The target was a DUF4399 domain-containing protein from Nitriliruptor sp., or possibly just one domain of it. The site was made mostly of loops, with acidic side chains flanking a patch of prolines, glycines and other nonpolar residues.

Here is the target sequence: MADMDHTDAEDYSIEDQPDDAAARFVSPSDGETVTSPFTVELAADGVELAPVGAPVAGEAHLHVMADIGCYETGELIPGPSDEDEAEGRFHLGDGSDSREIDLEPGTYELCVQLADGIHTAYGDTETITVTVE

And here is the starting design, an 86-residue minibinder: QALSRRERRRLRRLARRLREQLDYYEEVFAKRIPGEEFEEELRLYIRFVRRLVRRFPGDGEIARELREIYEEAAELLAEYLRRKHQ

This is the structural model for those sequences.
């Protein structure tokens, strides 16, 4: 006798997003000392980078968060607003993989994260520590 | 025009996420008049929602919600432009 277990767990399905999607830092290196402004160079694995506006399957853009950590998968990352950078959010909404970040001197944890075209967070993240002089 | 059960669930999730993002745009605008980056993104958002409205017409709950999202986003852009130019 066949036991039919139909467990359809699609409430938070990111079926348009690959399971192996990830964001990582190319530079700076973890523990590096930089001067502001400094350039982050980033990479996206498992997705194509694209501008914001449309949640197209397999397309994403990048966010960097300073001292606030990354968002949970499925959360909306706030932006754009004039207060984003003062609140520790830096985004690459044009689909680029590098940008300048301007921070006051101090030690920061930077977290890089993918989001879809309407800023829904997903994928594996990476956190590095930098010291800004 | 008839959506499968899976397509309906996907579209409903998309509409929910679109509504959440619109609520955020409205929150930003309520605090202060944002800059050009906000306008550029809002215009792309509106274009996307308009495509969905045209692709999924009708009078079902999802279609009505997409039209409401579109209309509210368009009104937000119009108000932004009026206040930006004052």
């Amino acid at each position: 006798m066949a036991d039919m277990d139909h467990t359809d767990a699609e409430d938070y399905s990111i079926e348009d997003q690959p399971d192996d999607a990830a964001a990582r830092f190319v530079s700076p290196s973890d523990g590096e000392t930089v001067t502001s402004p400094f350039t982050v160079e980033l990479a996206a694995d498992g997705v194509e980078l694209a501008p914001v506006g449309a949640p197209v399957a397999g397309e994403a853009h990048l966010h960097v968060m300073a001292d606030i950590g990354c968002y949970e998968t499925g959360e909306l990352i706030p932006g754009p607003s004039d207060e984003d950078e003062a609140e520790g959010r830096f985004h690459l909404g044009d689909g680029s993989d590098s940008r300048e970040i301007d921070l006051e001197p101090g030690t920061y944890e930077l977290c890089v994260q993918l989001a879809d075209g309407i800023h829904t967070a997903y994928g594996d993240t990476e956190t590095i520590t930098v010291t800004v002089e | 025009q008839a959506l499968s059960r899976r397509e309906r669930r996907r579209l409903r999730r998309l509409a929910r996420r679109l509504r959440e993002q619109l609520d955020y745009y409205e929150e930003v605008f309520a605090k202060r008049i944002p800059g050009e980056e906000f306008e550029e993104e809002l215009r792309l958002y509106i274009r996307f929602v308009r495509r969905l409205v045209r692709r999924f017409p009708g009078d079902g709950e999802i279609a009505r919600e997409l039209r409401e999202i579109y209309e509210e986003a368009a009104e937000l852009l119009a108000e932004y432009l009026r206040r930006k130019h004052q």

Everything I say about structure and binding comes from computer models, and none of it has been tested experimentally.

At the start, the binder's first helix ran from target E15 and D16, past I118, to P78 through S81. A connecting loop met target D82 and E83, and the second helix came back across P80, H119 and V52 through P55. Each trial changed the best design so far, which I'll call the working design.

The first trial was P34->A, in the connecting loop, where the proline only grazed target D82. When binding was assessed, the variant was predicted to bind more strongly than the starting design, and it became the working design. Alanine also just grazed D82, but binder I33 now rested against target S81 and E83. Removing the rigid ring perhaps let the loop settle.

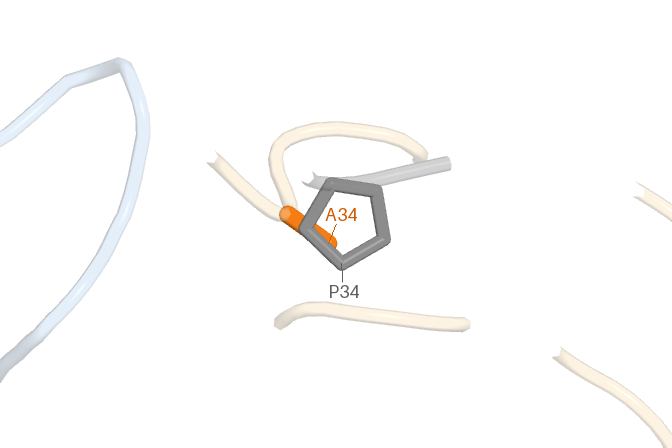
P34->A, with the old binder laid onto the new pose and no target residue near enough to draw; close-ups show old side chains gray, new ones orange and target residues blue. Only one of the repeated predictions is pictured each time, with dashes for its possible hydrogen bonds; the text counts only contacts that most of the models share.

Trial 2 paired L14->Q with E37->G. In the first helix, L14 lay against target P55; in the second, E37 touched target P80 and hydrogen-bonded to H91. One would expect this variant to bind far more weakly than the working design. It could not be placed reliably on the target. A polar replacement for leucine or a helix-loosening glycine could each explain that.

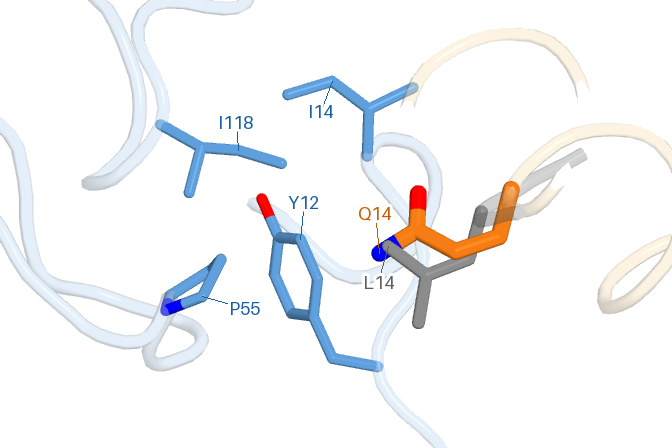
L14->Q beside target Y12, I14, P55 and I118.

Trial 3 combined R13->Y, I33->Y, E41->K and F48->R. R13 had a salt bridge to target D16, and I33 touched target S81 and E83 while bonding backbone to backbone with D82. In the second helix, E41 nestled against target V52, P80 and H119, hydrogen-bonding to that histidine, and F48 covered target Y12, A54 and P55. In the model, the complex was greatly destabilized, with no trustworthy arrangement. Reversing a charge or putting arginine on a nonpolar patch might be responsible, but the edits could not be separated.

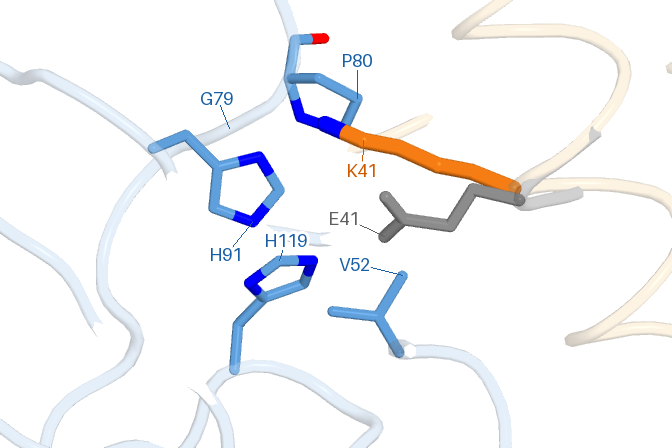
E41->K laid onto the earlier pose, near target V52, P80 and H119.

Trial 4 brought L11->E, V28->Q, I33->T and F48->L. In the first helix, L11 touched target I14 and V28 touched target S81, while I33 and F48 sat as before. This binder should bind far less avidly than the working design. Its position was uncertain, possibly because so much nonpolar surface went at once.

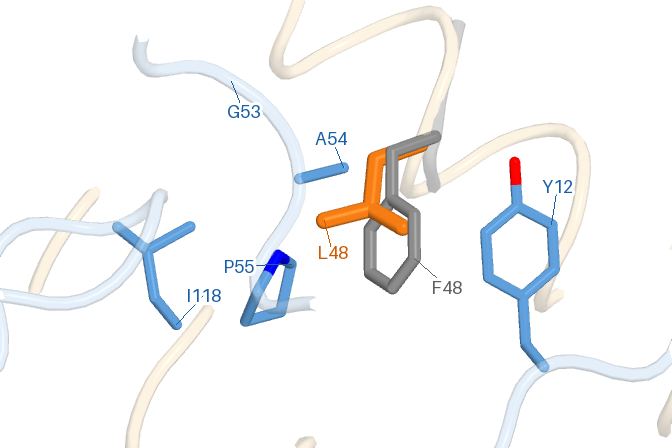
F48->L laid onto the earlier pose, near target Y12, A54 and P55.

Trial 5 was E41->P alone, replacing the glutamate bonded to target H119. After this edit, the binder likely bound much more loosely, and no convincing complex emerged. Proline cannot supply that hydrogen bond and tends to break helices, so either effect might have mattered.

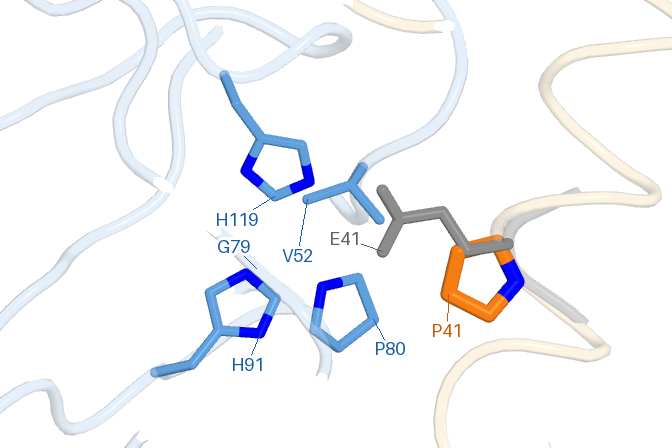
E41->P laid onto the earlier pose, near target V52, P80 and H119.

Trial 6 joined L14->P, at the contact with target P55, to E41->N, at the contact with target V52, P80 and H119. Binding was assessed as far weaker in the prediction, with no dependable placement. Proline may have disrupted the first helix, and asparagine may have been too short to stand in for glutamate.

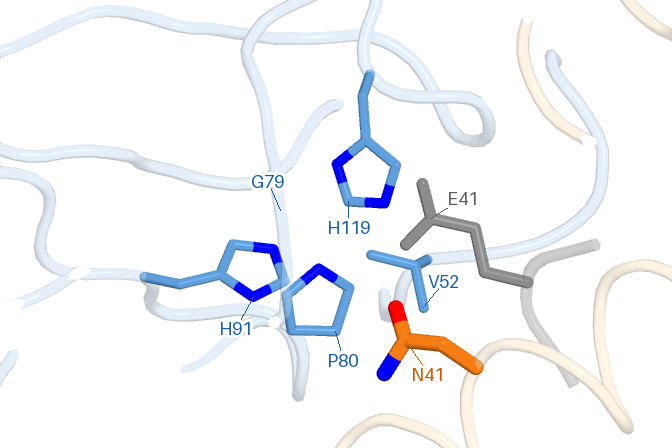
E41->N beside target V52, P80 and H119.

Trial 7 was L18->H, in the first helix, where leucine leaned on target I118. One would expect much weaker binding than with the working design. The model could not settle on a binding position. This edit stood alone, and I infer that a polar ring was a poor partner for the isoleucine.

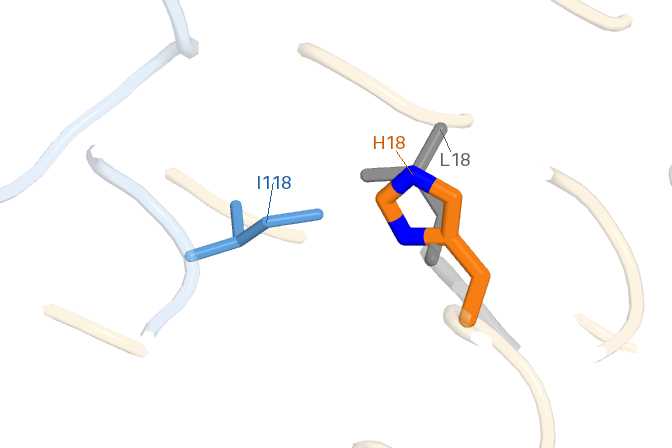
L18->H beside target I118.

Trial 8 made F56->L, in the loop after the second helix, where phenylalanine had no lasting target contact. When this was modeled, the complex was essentially unaffected, and the edit was not kept. Leucine found no regular partner either, which probably explains the indifference, although binder R17 picked up target I14.

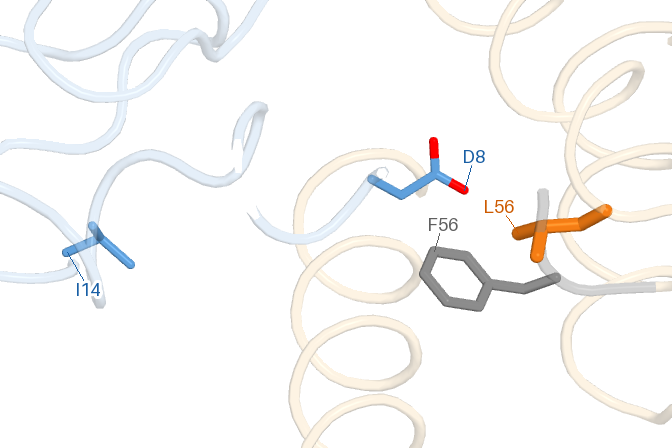
F56->L with target D8 and I14.

Trial 9 combined Y24->S with E41->K. Y24, in the first helix, lay along target L76, P78 and G79 and hydrogen-bonded to the G79 backbone; E41 held target H119. The variant should bind far less avidly, and its placement was unreliable. Serine presumably could not cover that loop as tyrosine did, though the charge reversal might have sufficed alone.

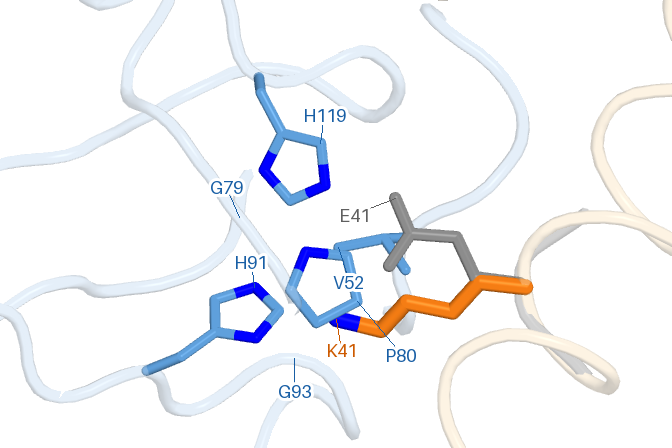
E41->K laid onto the earlier pose, near target V52, P80, H91 and H119.

Trial 10 was E41->R with L44->Q. E41 had its contacts around target H119, and L44, a helical turn away, brushed target V52 and G53. After these edits, the binder likely bound far more loosely, without a credible pose. Every replacement of E41 had removed the carboxylate and fared badly, suggesting it mattered, although only proline was tried alone.

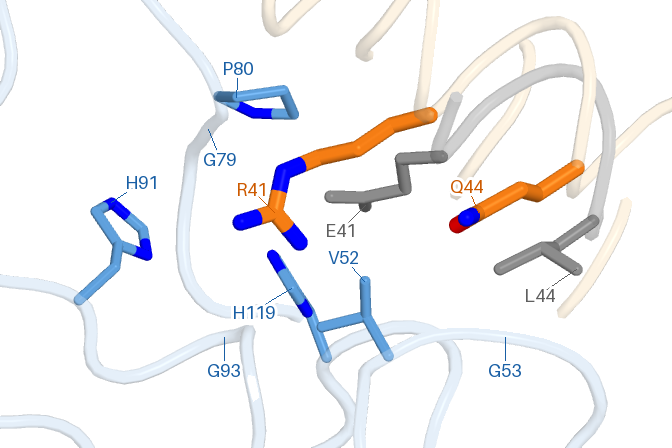
E41->R and L44->Q near target V52, G53, P80 and H119.

Trial 11 returned to the connecting loop with A34->R, where alanine skimmed target D82. On assessment, the variant was predicted to bind much less strongly than the working design. Arginine hardly reached D82, the binder shifted, and its Q21 and Y45 both lost target I118. A nearby acid did not guarantee a salt bridge; this position seemed to prefer something small.

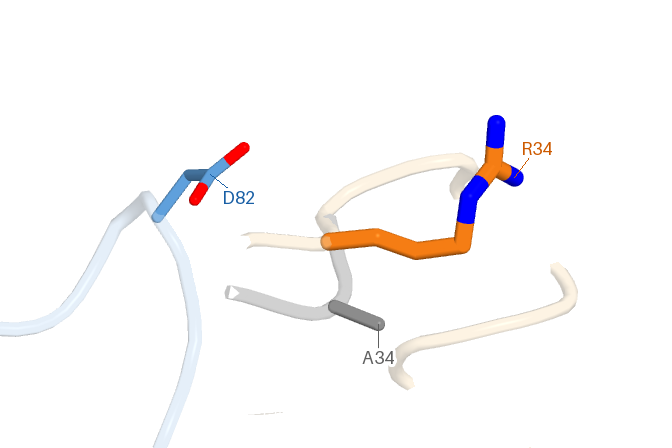
A34->R beside target D82.

Trial 12 was I33->V, trimming the residue that touched target S81 and E83 and bonded to the D82 backbone. One would expect tighter binding, and this became the working design. Valine kept those contacts. Elsewhere, binder Q21 bonded to the target G79 backbone, K31 formed a salt bridge with target E83, and L44 settled on target V52. Binder Q21 and Y45 let go of target I118, and Y24 of target L76. The smaller side chain may have allowed a better overall seating.

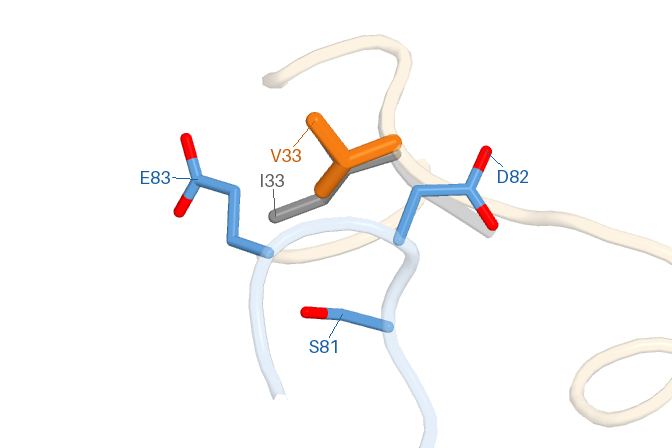
I33->V beside target S81, D82 and E83.

Trial 13 made Y45->T, in the second helix, where tyrosine only brushed target G53 and I118. The modeled complex was about as stable as before, so the working design stayed. Threonine made no lasting contact; binder Y24 regained target L76, while R17 lost a salt bridge to target D116. The ring had apparently contributed little.

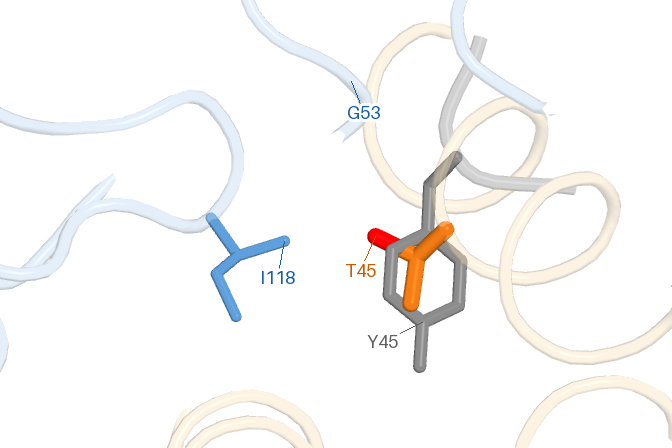
Y45->T with target G53 and I118.

Trial 14 was R51->K, late in the second helix, where arginine grazed target D8. This binder should bind about as avidly as the working design, and it was not kept. Lysine grazed target Y12 instead, so the edit probably traded one marginal contact for another at the same charge.

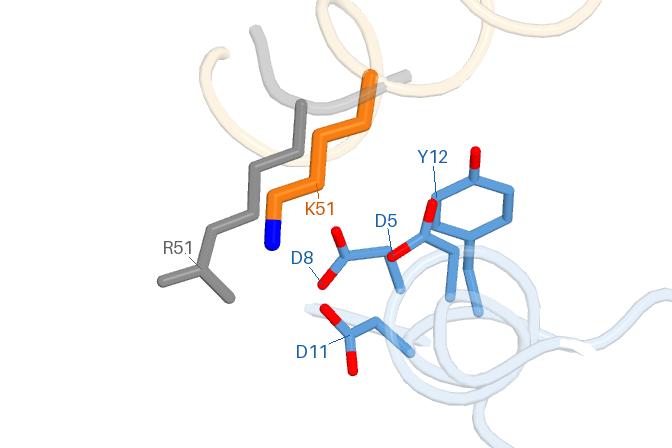
R51->K with target D5, D8, D11 and Y12.

Trial 15 was F38->E, early in the second helix, where the ring had only a glancing contact with target P80. Afterward, the binder likely bound much more loosely, and its position could not be pinned down. So faint a contact does not explain that. Perhaps the ring supported the binder's fold, or nearby target acids repelled the glutamate.

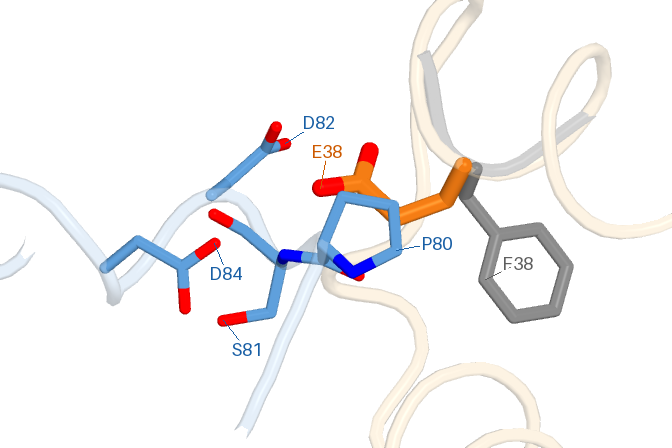
F38->E laid onto the earlier pose, near target P80, S81, D82 and D84.

Trial 16 made E37->R, replacing the glutamate that touched target P80 and bonded to H91. The assessment predicted weaker binding, and the working design stayed. Arginine merely brushed target P80, G93 and D94. Binder V28 lost target S81, though Y45 regained target I118. Giving up glutamate's fit against the proline and histidine was the likely cost.

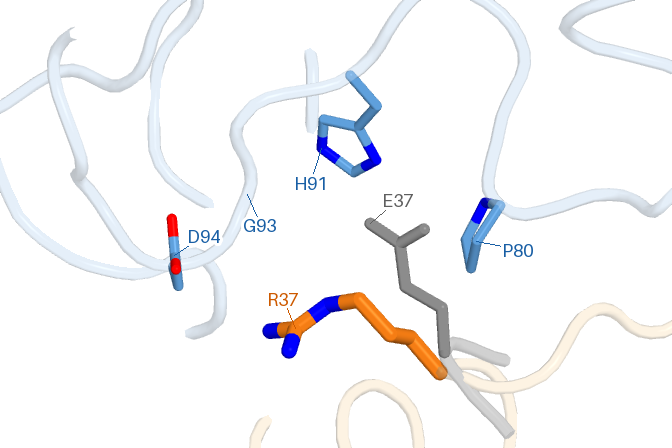
E37->R beside target P80, H91, G93 and D94.

Trial 17 combined Q21->R, Y25->F, K31->R and F56->Y. In the first helix, Q21 bonded to the target G79 backbone, Y25 skimmed target G79 and P80, and K31 paired with target E83. F56 by now touched target Y12. One would expect this variant to bind more tightly, and all four edits were carried forward. R21 kept the G79 bond and also lay against target H119, hydrogen-bonding to it. F25 skimmed target P80, R31 kept the salt bridge, Y56 had no regular partner, and binder L14 gained target I14. Arginine's reach at position 21 was a plausible reason, but no variant isolated it.

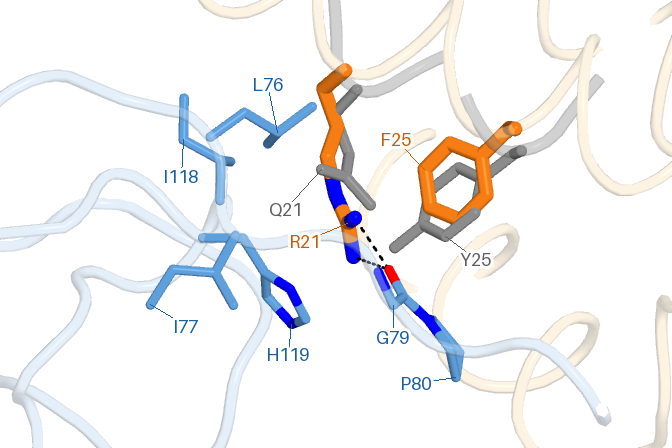
Q21->R and Y25->F near target G79, P80, I118 and H119.

Trial 18 paired R13->K with R17->L in the first helix. R13 now touched target E15 and formed a salt bridge with it. R17 paired with target D116, touched I118 and T120, and hydrogen-bonded to T120. When the edits were modeled, the complex was stabilized, and both were kept. K13 retained the salt bridge, and L17 rested on target L76. Binder R10 gained a salt bridge and a backbone bond to target D11, although E7 came close to that same acid. Binder L14 lost target I14, and F48 lost target Y12. The leucine pairing and the R10 contacts may have outweighed those losses, but neither edit can take sole credit.

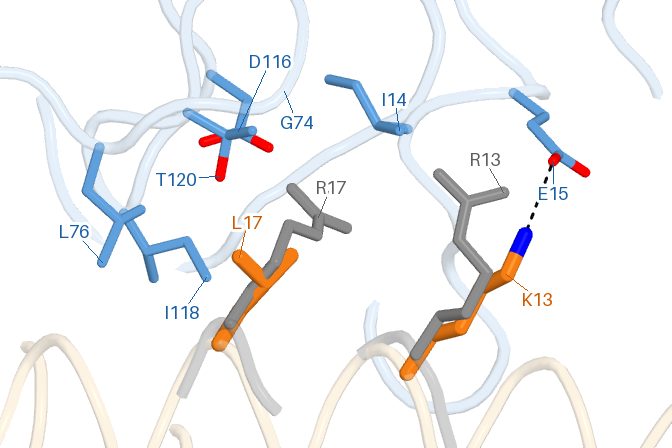
R13->K and R17->L near target E15, L76, D116, I118 and T120.

That was the best design overall, predicted to bind far better than the start, with a confidently modeled interface. It carried R13->K, R17->L, Q21->R, Y25->F, K31->R, I33->V, P34->A and F56->Y.

Here is its sequence: QALSRRERRRLRKLARLLRERLDYFEEVFARRVAGEEFEEELRLYIRFVRRLVRRYPGDGEIARELREIYEEAAELLAEYLRRKHQ

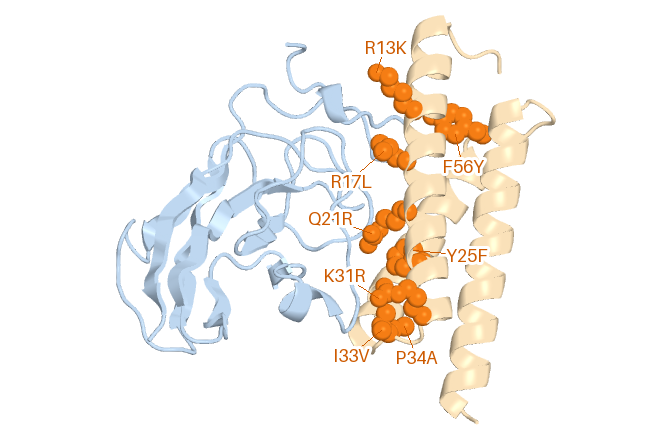
The whole final complex, with the target pale blue, the binder pale orange and side chains that differ from the start as orange spheres.

So what did this target want? The predictions favored nonpolar binder side chains over the middle of the site: L18 on target I118 and, with less direct evidence, L17 on L76, Y24 along P78 and G79, and F48 over A54 and P55. They favored glutamates at binder 37 and 41, against target P80, with E41 bonding to H119. In the best model, binder R21 reached the target G79 backbone, while R10, K13, R31, R51 and R55 met the surrounding acids. The connecting loop did best with compact residues, valine at 33 and alanine at 34.

The predictions argued against histidine at binder 18, arginine at 34 or 37, glutamate at 38 and proline within the helices, and against giving up E41. Positions 45, 51 and 56 tolerated the single edits tried. Although this target was acidic, positive charge seemed to be favored only where it could reach a partner without displacing a useful contact.